Biochemist: The target is a DGC domain protein from Clostridia, and the binder is a 78-residue minibinder.

Target sequence: MKNYEKIAVTPCAGIGQIFGVITREAAYKLVEELYPDNTVLVCLPALATGVQEDIEFINDYPVLVLNGCKDRCATKAVVDKGGKVDFEVYLPDVLREEKLSLAGEKRSRPGERSRKAIDALADKAEKIIEENIKVREKAV

Starting design: GDERLRALIAKIISDPDDQEFFLRVVKENAKDYGLSPEQVIRVAAKFAKQNDDSPLEASFYMPFIMEDPEYYRDLFLN

Structure prediction before any mutation:
């Protein structure tokens, strides 16, 4: 059983697809609202270009990737820079499981369907984070 | 109507629960992009074949495909 102080949340960096918007927004919710003390946010372009802080994040902490599509760019970037992916949430699986559609959604202005997908993705990731962080159970 | 669509969908998706969800996604994409439901089914099936995906997963890519329809023009051919 693993009990980590922090998890490195690593969303898809895509700006050309709605999938990237959804994973990025889910990551903001996780690191800024839900687990500000138990997560760090990995910037995928910074990681891919060798920025030291992001390389340290994927080496110092377990890595949770939020992959937006089958290309799995976040996974590829982490592995390419010598890291290991410890956890994955894969957006198409979430869409299928939750019966969510992205019909009519636009990458530049996400609407209601995108918001539902963002929340569903964050909920799935929340369960992973909650099971693995150090402060999981203090209450009696 | 829906019986014809269900017959088409049953040829490419075997799980009945996935068939029903796919039918909904097809109708939503058809409405939002001004396509026939049959065109959406065909595009999803072709995209799935080209990418070794399920037709259901492929249907989530409709917003992506419609950002660049000229690039994806072969998906719309009969």
């Amino acid at each position: 059983m693993k009990n980590y102080e922090k998890i490195a949340v690593t969303p898809c960096a895509g700006i050309g697809q709605i999938f990237g918007v959804i994973t990025r927004e889910a990551a903001y919710k996780l690191v800024e609202e839900l687990y500000p003390d138990n997560t760090v946010l990995v910037c995928l372009p910074a990681l891919a270009t060798g920025v030291q802080e992001d390389i340290e994040f994927i080496n110092d902490y377990p890595v949770l990737v939020l992959n937006g599509c089958k290309d799995r760019c976040a996974t590829k970037a982490v592995v390419d820079k010598g890291g290991k992916v410890d956890f994955e949430v894969y957006l198409p699986d979430v869409l299928r499981e939750e019966k969510l559609s992205l019909a009519g959604e636009k990458r530049s202005r996400p609407g209601e369907r995108s918001r539902k997908a963002i929340d569903a993705l964050a909920d799935k990731a929340e369960k992973i984070i909650e099971e693995n962080i150090k402060v999981r159970e203090k209450a009696v | 109507g829906d019986e014809r669509l269900r017959a088409l969908i049953a040829k490419i998706i075997s799980d009945p629960d996935d068939q029903e969800f796919f039918l909904r996604v097809v109708k939503e994409n058809a409405k939002d992009y001004g396509l026939s439901p049959e065109q959406v089914i065909r595009v999803a099936a072709k995209f799935a074949k080209q990418n070794d995906d399920s037709p259901l997963e492929a249907s989530f890519y409709m917003p992506f495909i419609m950002e660049d329809p000229e690039y994806y023009r072969d998906l719309f051919l009969n």

How does this design sit on the target?

Structural biologist: Every structure here, like every gain, loss or tie, is computed rather than measured. The binder's helix 2 runs along the target from R96 through the loop at K99 to G104, offering acidic side chains to target R96, K99 and R113. Helix 4 lays aromatic rings against target Q17, F19, P92 and L95, while helix 3 and the loop after it meet target K70.

Biochemist: How does the binder variant N29→Y compare with the start in predicted affinity?

Structural biologist: It outperforms the start and becomes the baseline. In helix 2, tyrosine rests against target A103, as asparagine does. Nearby, binder D32 trades its salt bridge with target R113 for a hydrogen bond to the backbone of target G104, so the benefit may be partly indirect.

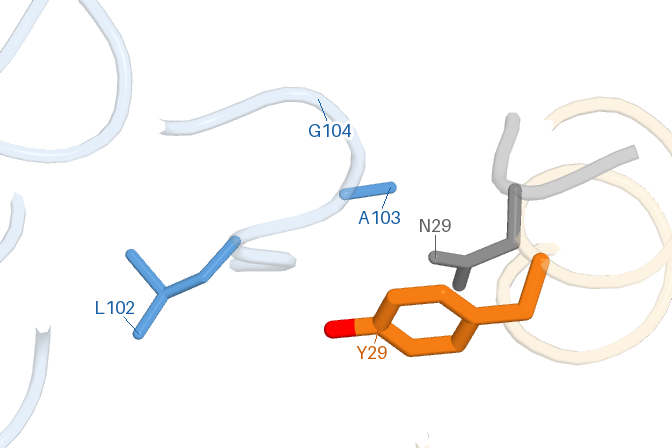
N29→Y beside target L102, A103 and G104, with the old side chain gray, the new one orange and target residues blue. These views use one predicted model apiece and draw its polar contacts as dashes; the description keeps to bonds found in a majority of the models.

Biochemist: Would D15→Q with Y29→F help or hurt the interaction?

Structural biologist: Hurt, by prediction. The binder's loop residue 15 gives up its salt bridge with target R96, and glutamine finds no lasting partner. Phenylalanine at 29 keeps target A103 and adds L102. The lost charge pair is a plausible cause, but the two substitutions cannot be separated.

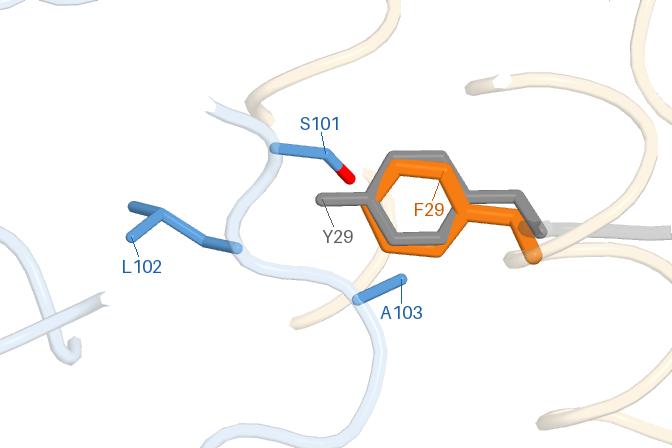
Y29→F beside target S101, L102 and A103.

Biochemist: Does F60→I with Y61→I make the binder stick better?

Structural biologist: No, predicted binding is worse. Both helix 4 isoleucines still reach the target, but position 61 loses its hydrogen bonds to target Y90 and the K70 backbone, along with its contact with C69. Isoleucine has no hydroxyl, and its branched shape may cover this surface less well than a ring.

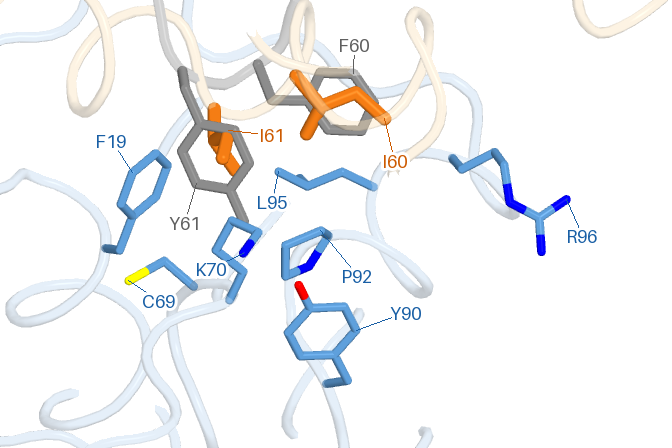
F60→I and Y61→I among target F19, C69, K70, Y90, P92 and L95.

Biochemist: Does the variant with D18→W and L56→W bind less well than the baseline?

Structural biologist: Yes, far less well in the prediction. In the baseline, D18 in helix 2 pairs with target R96, and L56 in helix 4 leans on the same arginine. Two tryptophans might crowd that spot, but the variant cannot be placed reliably, so its contacts are unknown.

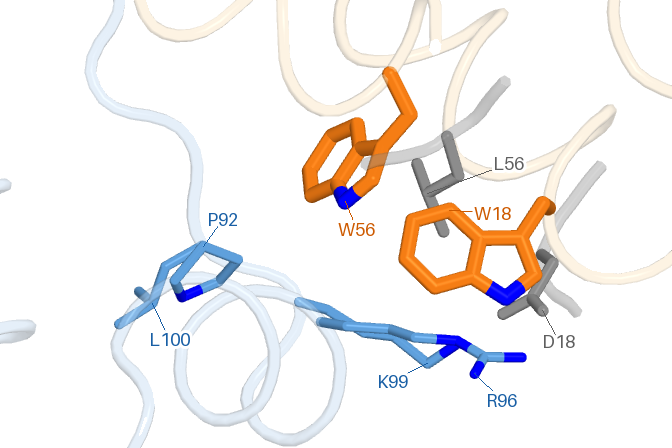
D18→W and L56→W with target P92, R96, K99 and L100.

Biochemist: In what direction, if any, would F21→D move binding?

Structural biologist: Sharply downward, as modelled. This helix 2 phenylalanine lies against target K99 and L100. Aspartate forms a salt bridge with K99 but gives up that packing, and binder F60 loses touch with target P92. A charge pair apparently cannot replace the ring's nonpolar surface.

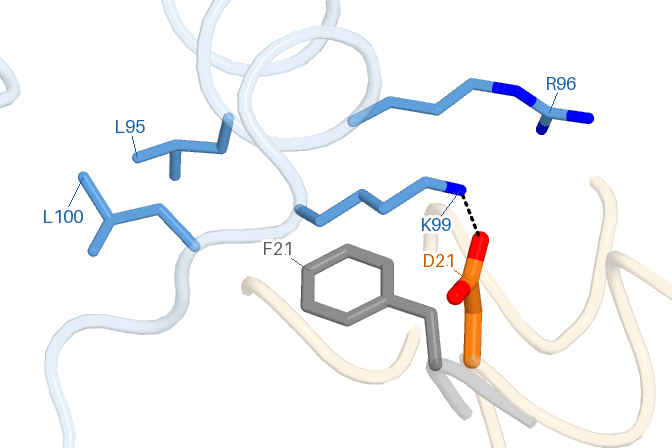
F21→D beside target L95, R96, K99 and L100.

Biochemist: Briefly: D18→W alone, and binding?

Structural biologist: It greatly impairs predicted binding. Tryptophan lies along target R96 and K99, but the salt bridge to R96 is gone. This basic patch seems to prefer a small acid to a bulky ring, and the damage needs no change at binder position 56.

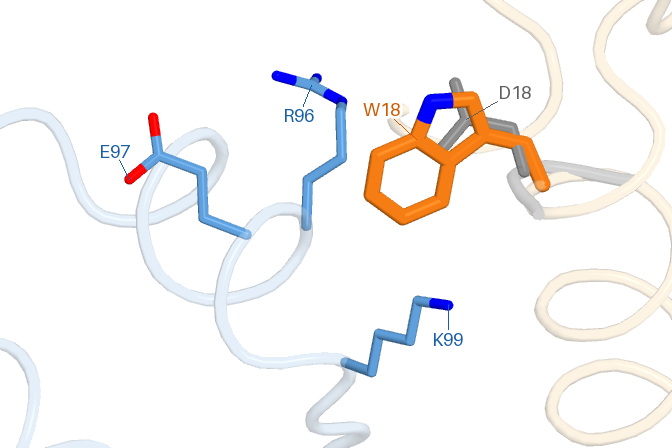
D18→W beside target R96, E97 and K99.

Biochemist: How does Y29→N with D32→A compare with the baseline?

Structural biologist: It is predicted to bind better, and becomes the new baseline. Asparagine keeps the contact with target A103. Alanine, also in helix 2, settles against A103 too, while binder Y33 takes over aspartate's hydrogen bond to the target G104 backbone. Since position 29 is back to its original residue, D32→A alone accounts for the gain over the start. A small nonpolar group probably suits this close approach to the loop.

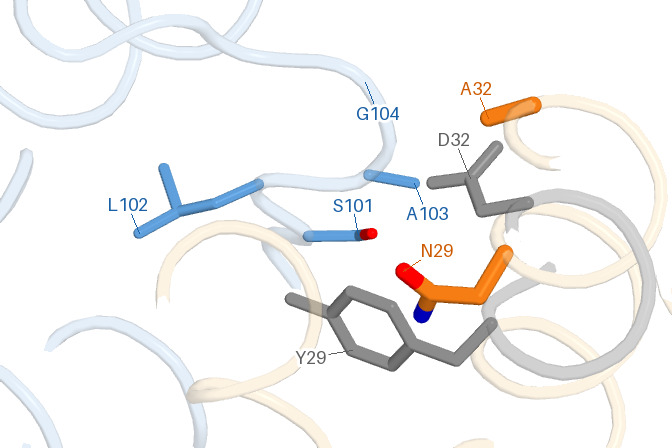
Y29→N and D32→A along target S101 to G104.

Biochemist: Would F21→L with P63→F help or hurt?

Structural biologist: Hurt badly, the prediction says. Leucine at 21 keeps target R96 and K99 but no longer reaches L100. In helix 4, phenylalanine at 63 adds target I18 and F19 to proline's contact with L102. Losing L100 echoes F21→D, though replacing proline could also alter the helix.

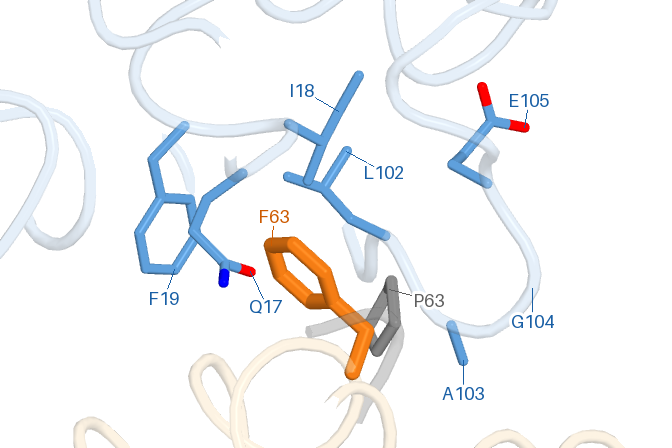
P63→F among target Q17, I18, F19 and L102.

Biochemist: Does E28→P with F64→L improve binding?

Structural biologist: No, computed binding is much worse. In the baseline, E28 hydrogen-bonds to target S101 and pairs with R113, while F64 in helix 4 touches target Q17. No trustworthy arrangement emerges for the variant. Proline lacks a backbone NH and may disrupt helix 2, but its effect is not isolated.

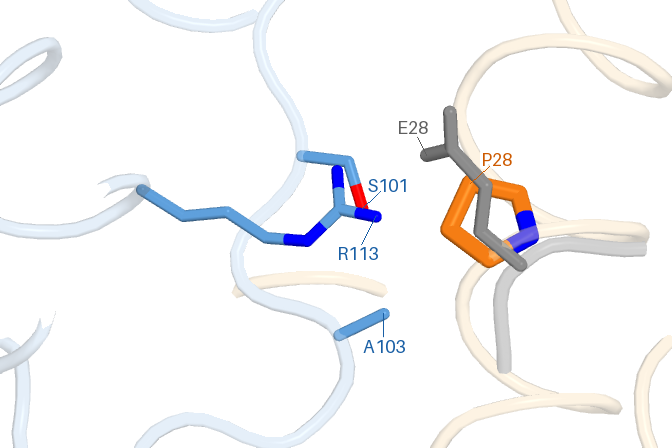
E28→P near target S101, A103 and R113, with the variant laid onto the earlier design's pose.

Biochemist: Does E57→D with E67→F weaken binding?

Structural biologist: No, it is expected to bind about as well, and the baseline stays. Both sit in helix 4. Position 57 leaves target Y90 and P92 to pair with R96, close to the like charge of target D93, while binder D18 loses its own bridge to R96. Phenylalanine at 67 gives up the salt bridge to target R107 but lies against Q17, K106 and R107. Gains and losses may cancel.

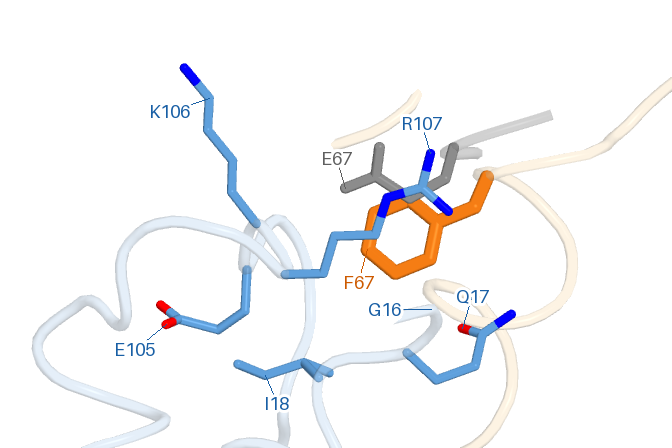
E67→F beside target Q17, K106 and R107.

Biochemist: Which way, if any, would R24→E with N29→S move binding?

Structural biologist: Downward, in the prediction. R24 in helix 2 donates a hydrogen bond to the backbone of target K99, which glutamate cannot do, and serine at 29 only grazes target A103. Removing the positive charge near target R113 apparently does not make up for these losses.

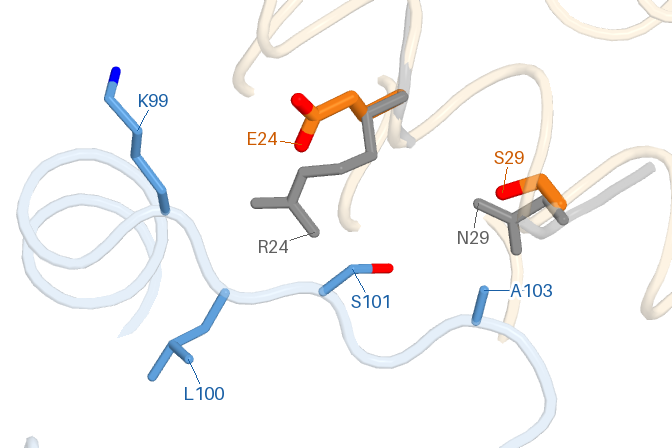
R24→E and N29→S with target K99, L100, S101 and A103.

Biochemist: Briefly: N51→Y and binding?

Structural biologist: No real effect is predicted, so it is not kept. Either side chain at this helix 3 position rests against target K70, and binder F64 picks up target F19. The site seems to have room for a ring without rewarding it.

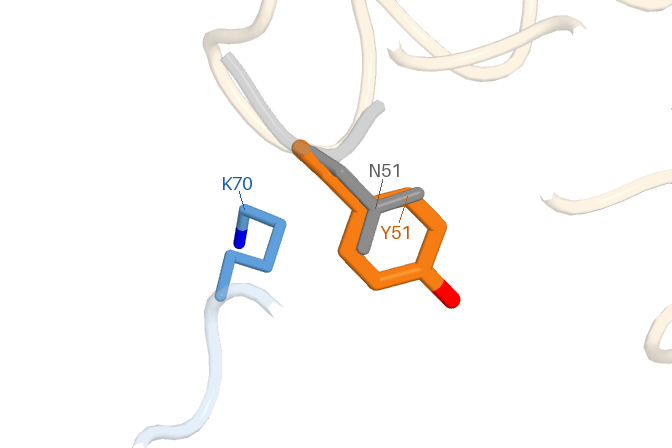
N51→Y beside target K70.

Biochemist: How does A32→D with N51→Q compare with the baseline?

Structural biologist: Its predicted affinity falls far short. Aspartate leaves target A103 for G104 and a salt bridge with R113, while binder residues 51 and 52 make backbone hydrogen bonds to target K70. Binder F21 loses target R96. Despite the added polar contacts, the result fits the earlier preference for alanine at 32, though glutamine may contribute.

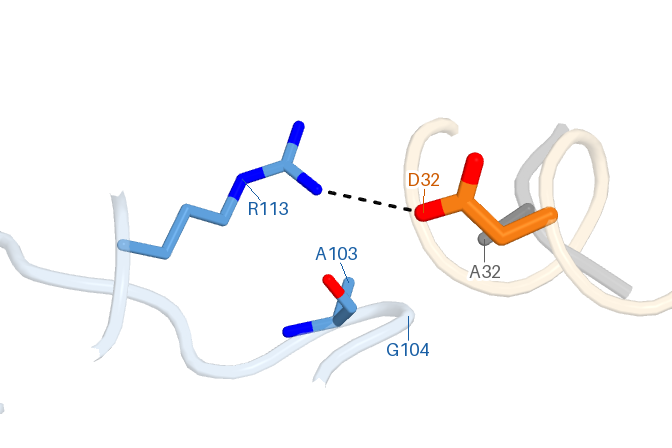
A32→D beside target A103, G104 and R113.

Biochemist: Would N29→V help or hurt?

Structural biologist: Hurt, as computed. Both residues touch target A103 and nothing else shifts, so the contacts do not explain it. One possibility is that valine, branched close to the backbone, sits less comfortably in helix 2.

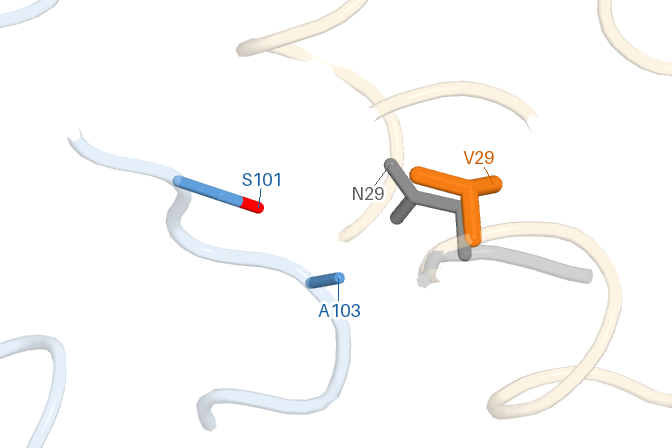
N29→V beside target S101 and A103.

Biochemist: Does E28→L make the binder hold more tightly?

Structural biologist: No, it makes modelled binding far worse. Leucine merely brushes target S101 and A103, losing glutamate's hydrogen bond to S101 and salt bridge with R113. Binder R24 also lets go of the target K99 backbone. The carboxylate probably helps position this whole stretch of helix 2.

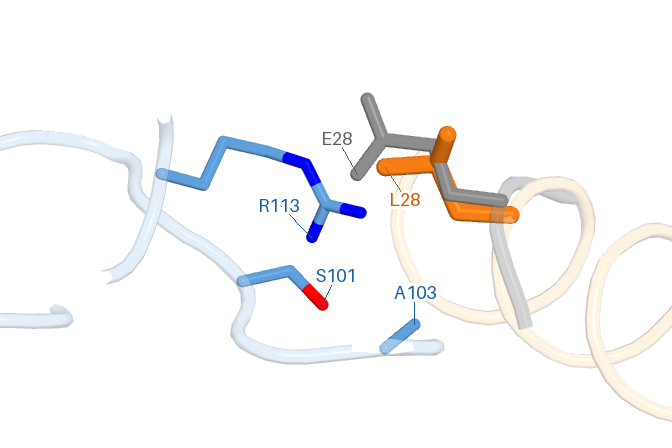
E28→L beside target S101, A103 and R113.

Biochemist: Does the L23→E variant bind less well than the baseline?

Structural biologist: No, about as well by prediction, and it is not carried forward. Neither residue at this helix 2 position makes a lasting contact with the target, which probably explains why the new charge matters so little.

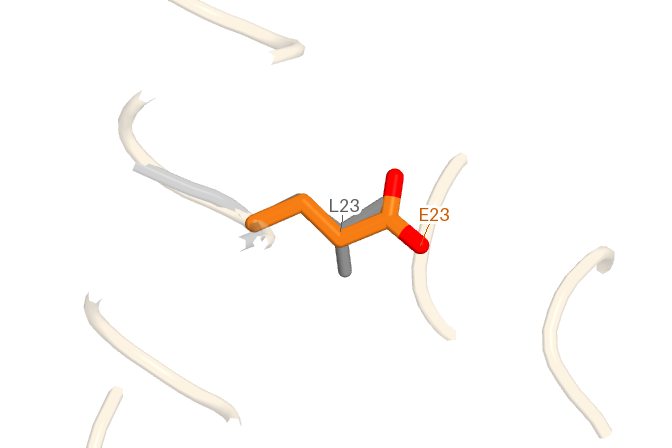
L23→E, with no target residue close enough to be drawn.

Biochemist: In what direction would D53→I with F64→Q move binding?

Structural biologist: Strongly upward in the prediction, making this the new baseline. In the binder's loop, aspartate hardly reaches target K70, whereas isoleucine nestles against it, plausibly along the lysine's hydrocarbon stem. Binder F47 joins in and N51 gains a hydrogen bond to that lysine. Glutamine at 64 keeps the contact with target Q17, and binder F60 gains target F19. A polar partner may suit Q17, but neither substitution can take sole credit.

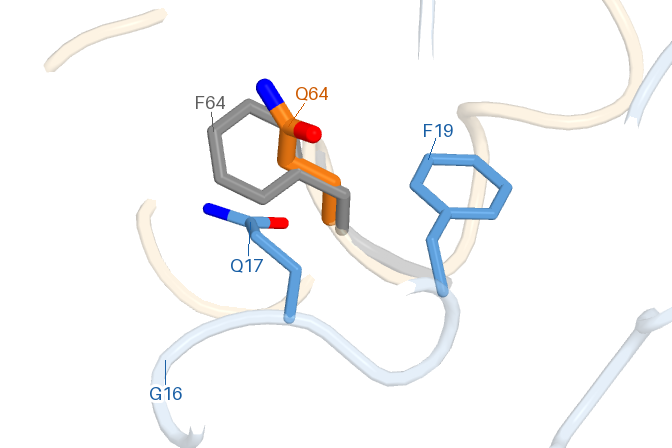
F64→Q beside target G16, Q17 and F19.

Biochemist: Briefly: Y33→Q with F60→Y?

Structural biologist: The pair impairs predicted binding. In helix 2, glutamine loses tyrosine's hydrogen bond to the target G104 backbone and most of its contact there. Tyrosine at 60 keeps target F19, P92 and L95 and adds a hydrogen bond to the R96 backbone. The loss at 33 may be responsible, although burying a hydroxyl at 60 could carry its own cost.

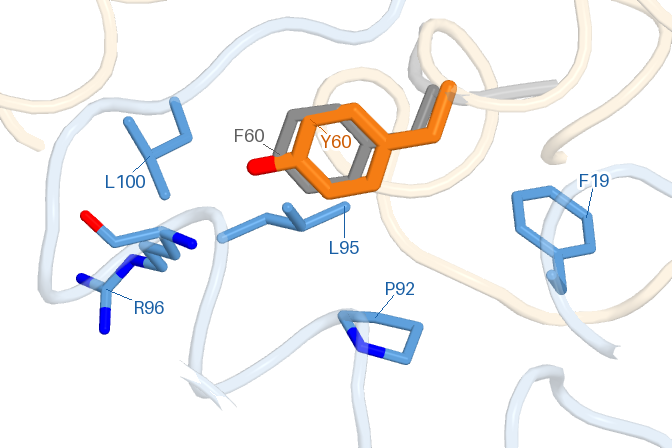
F60→Y among target F19, P92, L95 and R96.

Biochemist: How does L56→F with E67→D compare with the baseline?

Structural biologist: It falls short in predicted affinity. Phenylalanine meets target R96 as leucine does, while the shorter aspartate touches target R107 without forming the salt bridge. Binder F60 also loses target F19, and binder Y61 its packing against target K70. Reduced reach at 67 or extra bulk at 56 could each explain it.

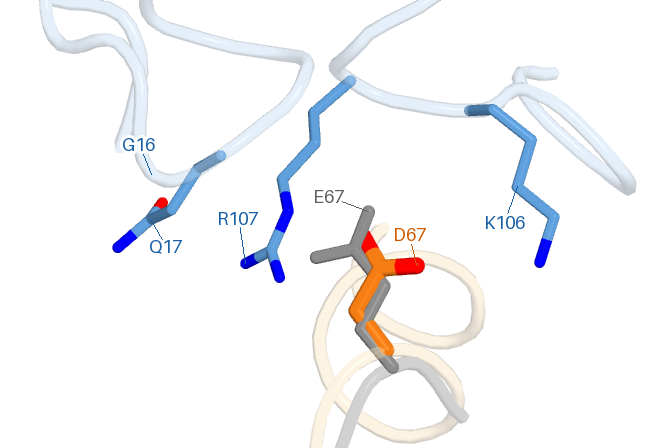
E67→D beside target Q17, K106 and R107.

Biochemist: Which design comes out best overall?

Structural biologist: The one carrying D32→A, D53→I and F64→Q. It is predicted to bind far better than the start, with a confidently modelled interface.

Final design: GDERLRALIAKIISDPDDQEFFLRVVKENAKAYGLSPEQVIRVAAKFAKQNDISPLEASFYMPQIMEDPEYYRDLFLN

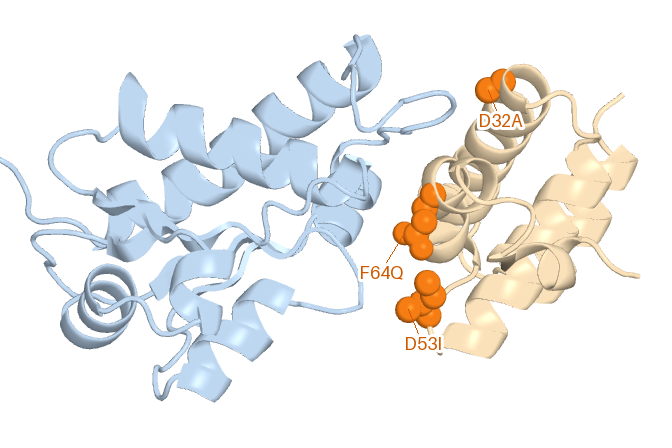
The whole final complex, with the target pale blue, the binder pale orange and the side chains that differ from the start as orange spheres.

Biochemist: So what does this target want from a binder?

Structural biologist: On helix 2, the predictions favor acids at 18 and 28, facing target R96 and R113, and phenylalanine at 21 against target K99 and L100. Single substitutions at each are very costly. They also favor alanine over aspartate at 32, beside target A103. At 29, tyrosine helps when 32 is aspartate, but it is untested alongside alanine.

Other preferences rest on paired substitutions and are less certain. The predictions favor binder R24 and Y33 for hydrogen bonds to the target loop's backbone, binder F60 and Y61 over the surface around target F19, and isoleucine at 53 against target K70 together with glutamine at 64 by target Q17. Binder positions 23 and 51 tolerate the single changes tried.

They argue against tryptophan at 18, leucine or proline at 28, and valine at 29. Nor do they reward acid everywhere on this basic surface: aspartate at 21 or 32 can form a salt bridge, yet the predictions favor a nonpolar side chain that fits.